# A minibinder against a Schaalia YbjN domain-containing protein

The binder covered a largely nonpolar surface of the YbjN domain-containing protein from Schaalia, where strands, a helix and neighboring loops met. It also held the target's N-terminal tail and reached an acidic patch at the edge of the site.

Target sequence: MWFRKKADAAEVTMPVTLDRLEEAMKRKEWSYERHENYLSSIFESFGTVIELGSENRFFSVYVWSSAYYDDGSRFDEALAWAEQWNENTIFGTARPYVDDDGDLMMRVDTSMLTLSGLSDEQLDEFLDIAIACGVQAVDAYVKDLGIEEKRRSESDD

Starting binder, 67 residues in four helices: MASEEELEKLADEVVEKHGEKIKLFIPVIAQELSDEELEEVLKRAVSEGPRGSKNIFKEVMEAVLSR

A model of the two together, with the target as the first chain:
Amino acid sequence: MWFRKKADAAEVTMPVTLDRLEEAMKRKEWSYERHENYLSSIFESFGTVIELGSENRFFSVYVWSSAYYDDGSRFDEALAWAEQWNENTIFGTARPYVDDDGDLMMRVDTSMLTLSGLSDEQLDEFLDIAIACGVQAVDAYVKDLGIEEKRRSESDD
Amino acid sequence: MASEEELEKLADEVVEKHGEKIKLFIPVIAQELSDEELEEVLKRAVSEGPRGSKNIFKEVMEAVLSR
């Protein structure tokens, strides 16, 4: 069975630690800032956080659009968009929210169990999939709702 | 109990229905489930759309973490 290895030497699985997440980011040549229990990155069109769950039993990848709407008036529209997106998407869960500044944001969450650890290949593949699917979702959100990217456009540099 | 062949057929059906990327997730949950538990999860995932299957895998994750 391709999902249970019994007779062959399996790829070595090891606990997922913040150091291993950092090594994966370096292998991918992705910039990041390291914090106590998460890595953060901000790119031109999206931001991401990769956070270890309690006792390293799982980890989560959050992706959000750099584009935002500067009040919550379109929240119901964003929620309807997310519900339709989630009906048709197996990877990642889109969720709108209004932050403390009143900005309407869209975030996509993906999590992975790590109780039995992961190989480097599994870890690298999961990060690729979680980021790619999250970016695809937030890009579609921005396009479908016509959200202006004021902050990124105005900075030019 | 379900044979190895039956479980593999179910897993292949889940991949066919939901796409190649889910192949990463199945081995991870299988490490934490008995064959009987895995069979039930895979059968439900075959019968559900993308959101339904995503919810099933989330339920599995939560159940495993609470053991």

All structures and binding outcomes were computed, and none was tested experimentally. Each design was made from the parent, meaning the best binder up to that point, and its replacements were carried forward only where stated.

## Helix 4 and the region around the binder's loop

Design 1, R to F at position 51: predicted binding deteriorated versus the parent. In helix 4, the arginine had rested against target N86 and formed a salt bridge with target E87. Phenylalanine, which has no charge to pair, only grazed target N88, and binder P50 lost its hold on target N88, T89 and I90.

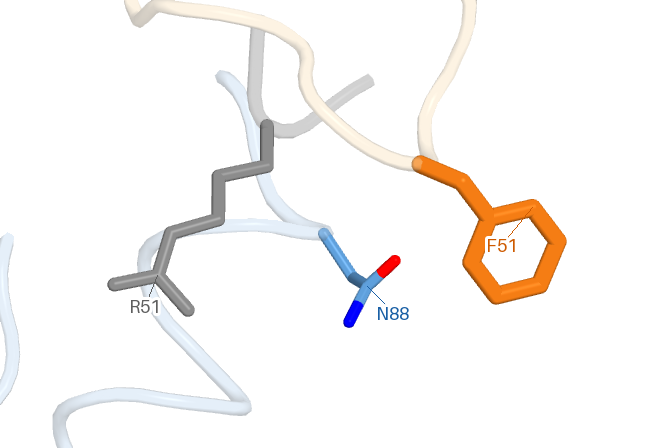
R to F at position 51 is shown near target N88, with the old binder overlaid on the new pose (old side chain gray, new orange, target blue). Dashes in these pictures mark polar contacts in a single prediction; a bond that most other predictions lack is treated as absent in the text.

Design 2, containing Q to E at position 31, was predicted to bind about as tightly as the parent. At the end of helix 2, glutamate stayed against target S116 but exchanged a hydrogen bond with it for one with the backbone of target K5, apparently an even trade.

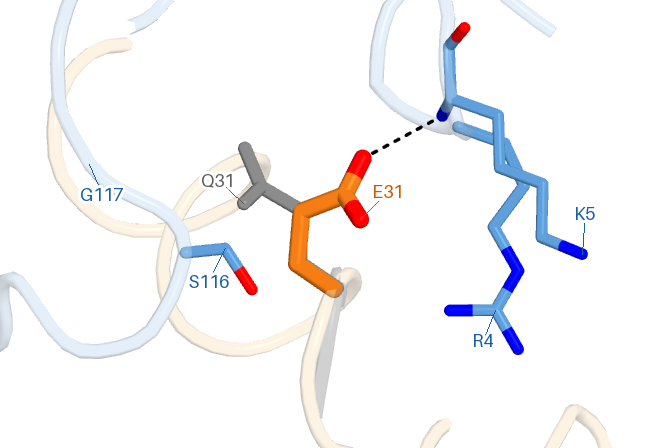
Q to E at position 31 is shown with target R4, K5 and S116.

In design 3, due to L to A at position 33, the modeled interaction was severely undermined. The backbones of this loop residue and binder A30 both lost their hydrogen bonds to target R4. Alanine offers the same backbone groups, so leucine's side chain probably helped hold them in position.

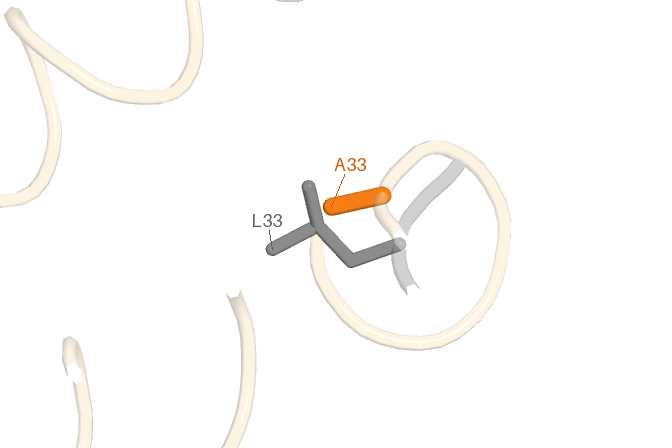
L to A at position 33 is shown, with no target residue close enough to draw.

## Helices facing the target's tail and nonpolar surface

Carrying E to D at position 4 and I to A at position 29, design 4 was probably a much weaker binder than the parent. Binder E4 had leaned on target M1, while binder I29 only brushed target L113. The variant could not be placed reliably, and those modest contacts did not explain the loss.

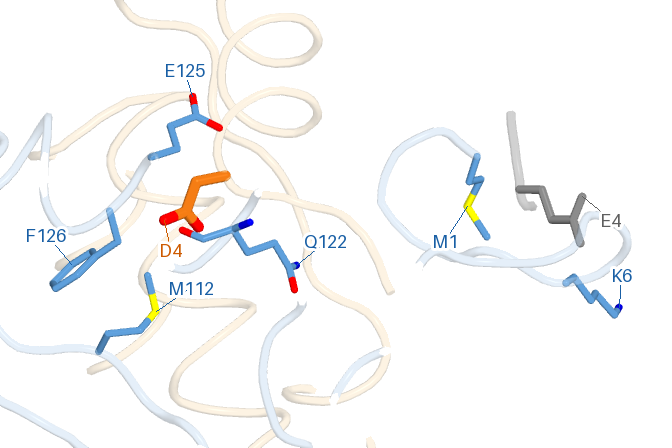
E to D at position 4 is overlaid on the parent's pose, with target residues including M1 and K6.

Design 5, M to W at position 61: computed binding fell sharply versus the parent. In helix 4, tryptophan kept methionine's contacts with target F58, S111 and L113 and added target M112. However, binder E32, R51 and L65 lost contact with target L115, N86 and F58, respectively, suggesting that the bulky ring disturbed the wider fit.

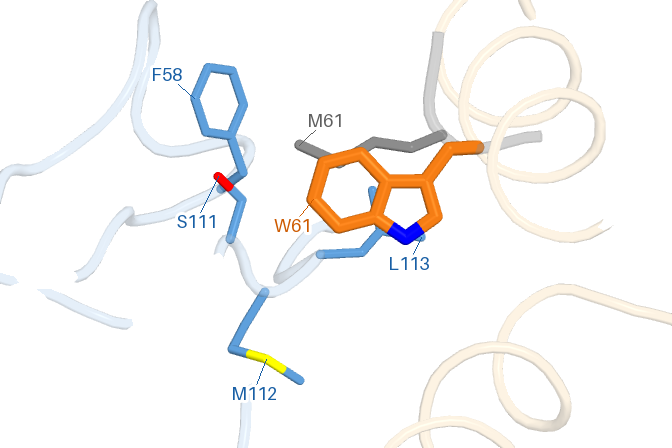
M to W at position 61 is shown with target F58, S111, M112 and L113.

Design 6, containing F to I at position 25, was predicted to bind more tightly and became the parent. This helix 2 position switched its contact from target M112 to target F91. Binder V64 reached target L113, although binder M61 and L65 lost some packing. The smaller, branched side chain may have let the helices settle better.

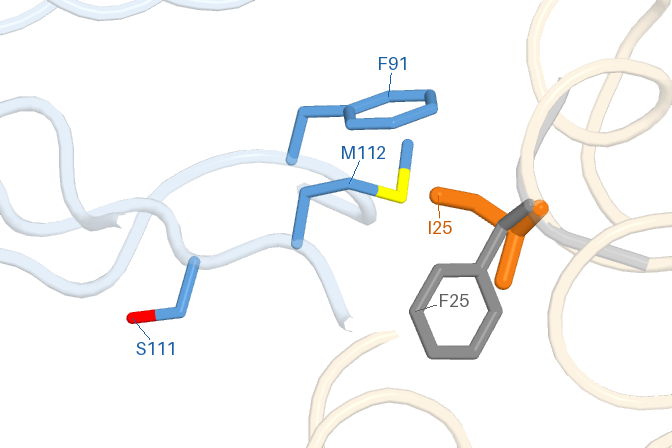
F to I at position 25 is shown with target F91, S111 and M112.

In design 7, due to I to R at position 25 and K to N at position 54, the predicted interaction was greatly weakened. Binder I25 had met target F91, and binder K54 had hydrogen-bonded to the backbone of target T89 and G92. No dependable pose emerged. Either a charge in a nonpolar site or a shortened hydrogen-bond donor could have been responsible.

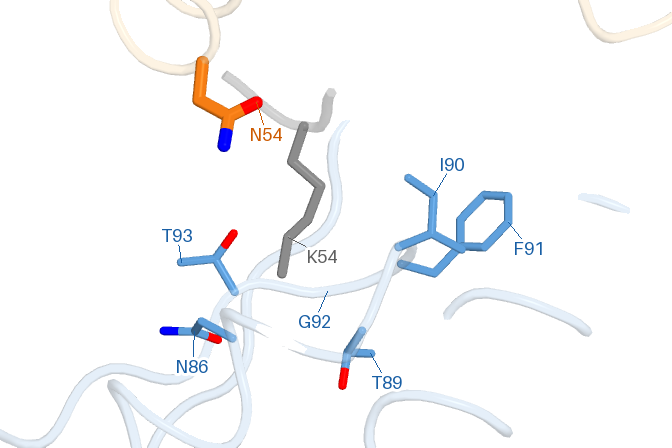
K to N at position 54 is overlaid on the parent's pose near target T89, I90 and G92.

## The target's acidic edge and N-terminal tail

Carrying R to K at position 51, design 8 was expected to bind much like the parent. Lysine preserved both the packing against target N86 and E87 and the salt bridge to the latter. Either long, positive side chain seemed to suit this edge.

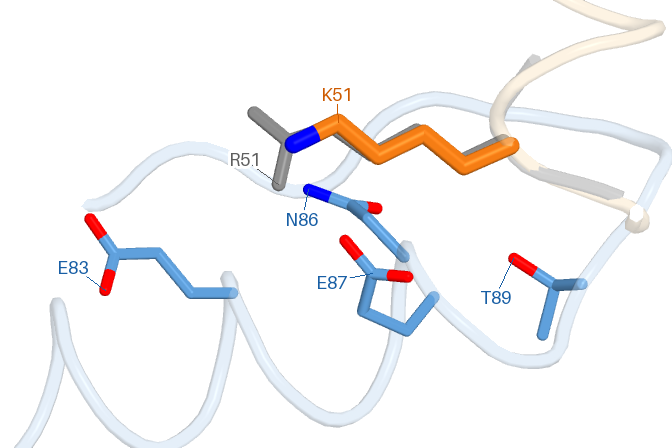
R to K at position 51 is shown with target N86 and E87.

Design 9, L to I at position 7: predicted binding held steady versus the parent. In helix 1, isoleucine remained against target M1 and also reached target F3, as did binder A30. The extra nonpolar contact brought no evident benefit.

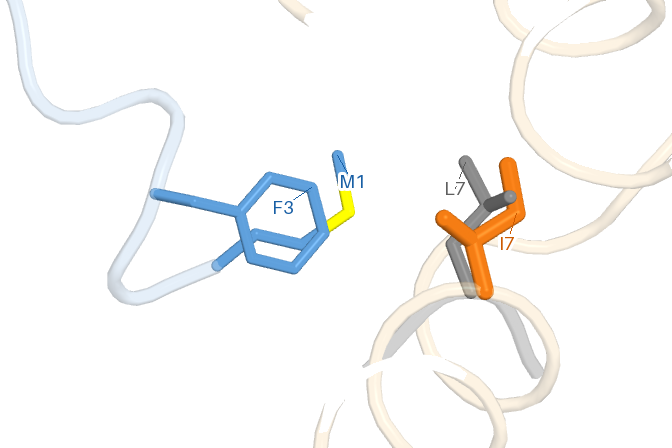
L to I at position 7 is shown with target M1 and F3.

Design 10, containing A to D at position 30 and M to L at position 61, was predicted to bind far more loosely. The backbone of binder A30 had bonded to target R4, and binder M61 had covered target S111 and L113. The new complex was too uncertain to interpret. A charge near the tail's aromatic rings or branching against the strands might have interfered.

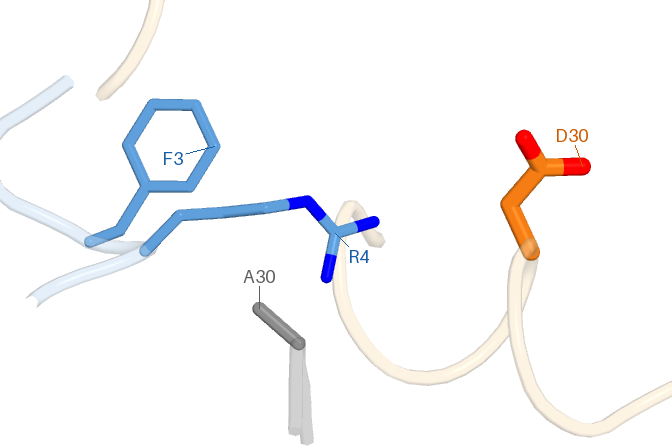
A to D at position 30 is overlaid on the parent's pose beside target F3 and R4.

In design 11, due to R to N at position 51, the computed interaction was badly undermined. Short, neutral asparagine hardly reached target E87, and the salt bridge disappeared. As with phenylalanine, binder P50 came away from target N88, T89 and I90. New hydrogen bonds from binder K58 to the target backbone apparently could not compensate.

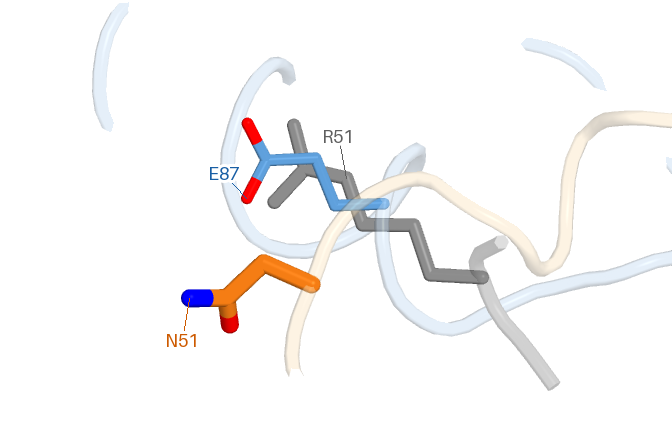
R to N at position 51 is shown near target E87, with the old binder overlaid on the new pose.

Carrying S to Y at position 34, design 12 was predicted to be a far weaker binder than the parent. The serine had only skimmed target R4, and the variant had no trustworthy placement, so contacts offered little explanation. A large ring may have disrupted the turn into helix 3.

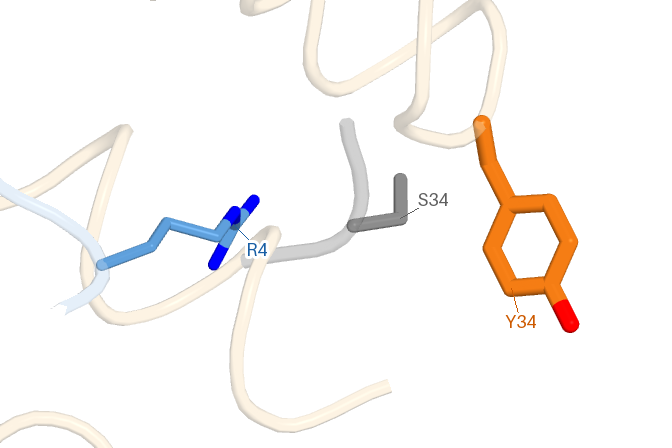
S to Y at position 34 is overlaid on the parent's pose beside target R4.

Design 13, E to K at position 4 and A to L at position 30: modeled binding deteriorated steeply versus the parent. Binder K4 still lay against target M1, but binder L30 lacked alanine's backbone hydrogen bond to target R4. That suggested crowding at position 30, although the charge reversal could also have contributed.

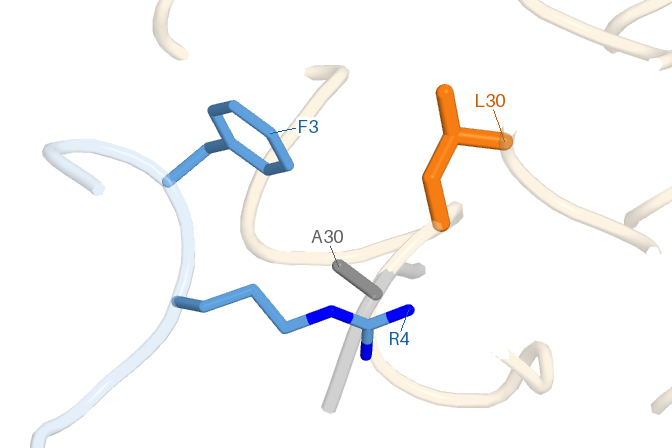
A to L at position 30 is shown with target F3 and R4.

## Contacts around target F91 and F3

Design 14, containing K to V at position 54, was predicted to bind much more loosely. Valine made no lasting target contact and could not replace lysine's hydrogen bonds to the backbone of target T89 and G92. Binder P50 also lost its packing, suggesting that lysine had tethered helix 4 to this target loop.

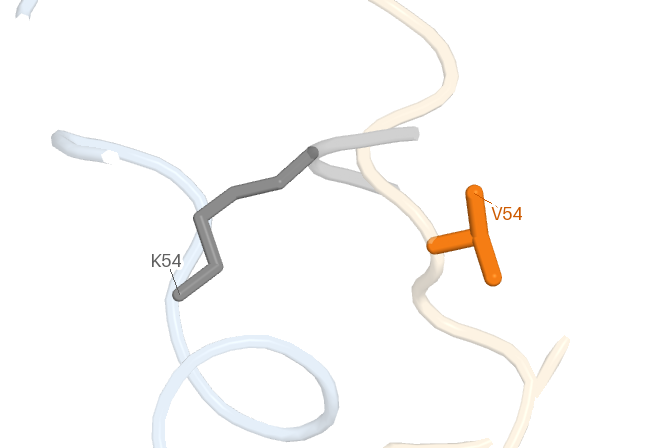
K to V at position 54 is shown with the old binder overlaid on the new pose and no target residue in range.

In design 15, due to K to R at position 21 and P to T at position 27, the predicted interaction was reinforced, making this the new parent. Arginine kept lysine's contacts with target F91 and I129, and binder I22 gained contact with target F91. Threonine touched target W2 and F3 more lightly than proline had. Removing proline may have relaxed helix 2, but neither replacement was tested alone.

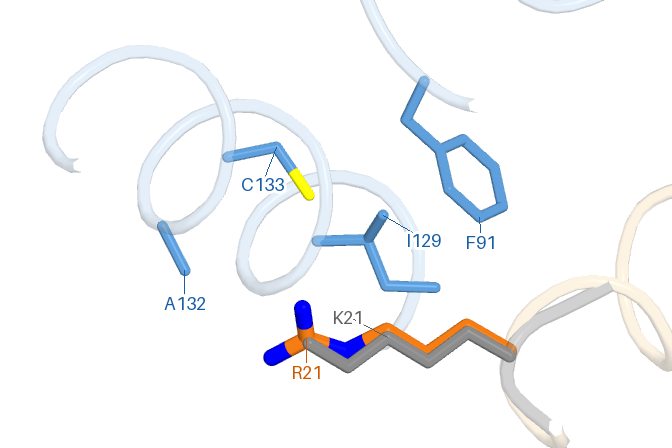
K to R at position 21 is shown with target F91, I129, A132 and C133.

Carrying L to P at position 38, design 16 was expected to be a much weaker binder than the parent. Leucine had nestled against target F3, and the variant found no reliable pose. Proline, which lacks a backbone hydrogen-bond donor, probably distorted helix 3 as well as removing that packing.

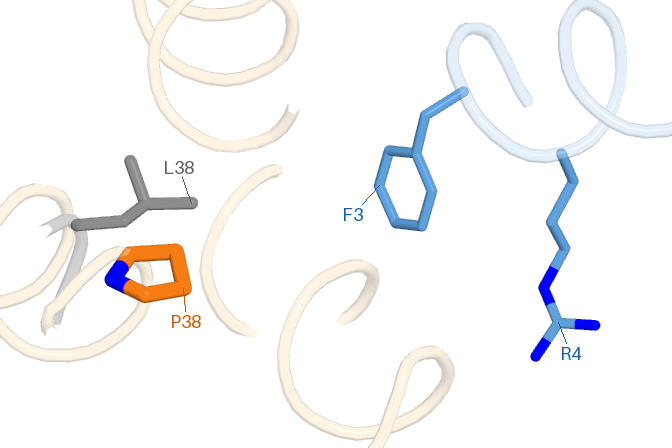
L to P at position 38 is overlaid on the parent's pose beside target F3 and R4.

Design 17, L to M at position 7 and R to V at position 21: predicted binding dropped far below the parent's. Binder M7 still met target M1 and F3, and binder V21 still met target F91 and I129. However, binder I22 left target F91, and binder K54 lost a hydrogen bond to target T89. These indirect changes could not be assigned to either replacement.

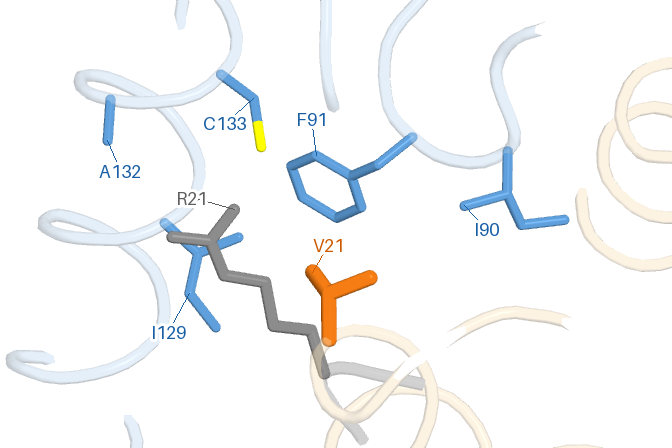
R to V at position 21 is shown with target I90, F91 and I129.

## The whole interface

Design 15 was the best overall, with predicted binding far better than the starting binder's. It carried K to R at position 21, F to I at position 25 and P to T at position 27.

Final sequence: MASEEELEKLADEVVEKHGERIKLIITVIAQELSDEELEEVLKRAVSEGPRGSKNIFKEVMEAVLSR

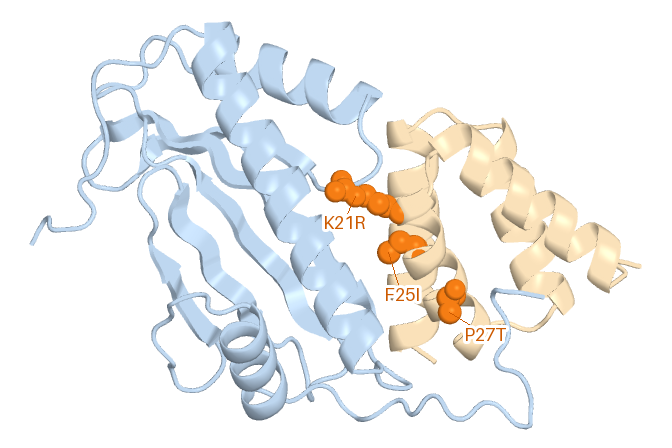
The final complex is shown with the target pale blue, the binder pale orange and the replaced side chains as orange spheres.

The predictions favored a nonpolar center, with binder I22, L24, I25 and V28 covering the surface around target F91, M112 and F126. Larger was not necessarily better: isoleucine outdid phenylalanine at position 25, and methionine outdid tryptophan at position 61. Binder R21 and T27 were favored as a pair. In helix 4, the models preferred arginine or lysine at position 51, opposite target E87, and lysine at position 54 to reach the target's loop backbone.

Along the target's tail, the predictions favored leucine or isoleucine at binder position 7, leucine at 33 and 38, serine at 34 and, less certainly, alanine at 30. They argued against neutral replacements at 51 and 54, proline at 38, and changes that cost the binder its backbone hydrogen bonds to target R4.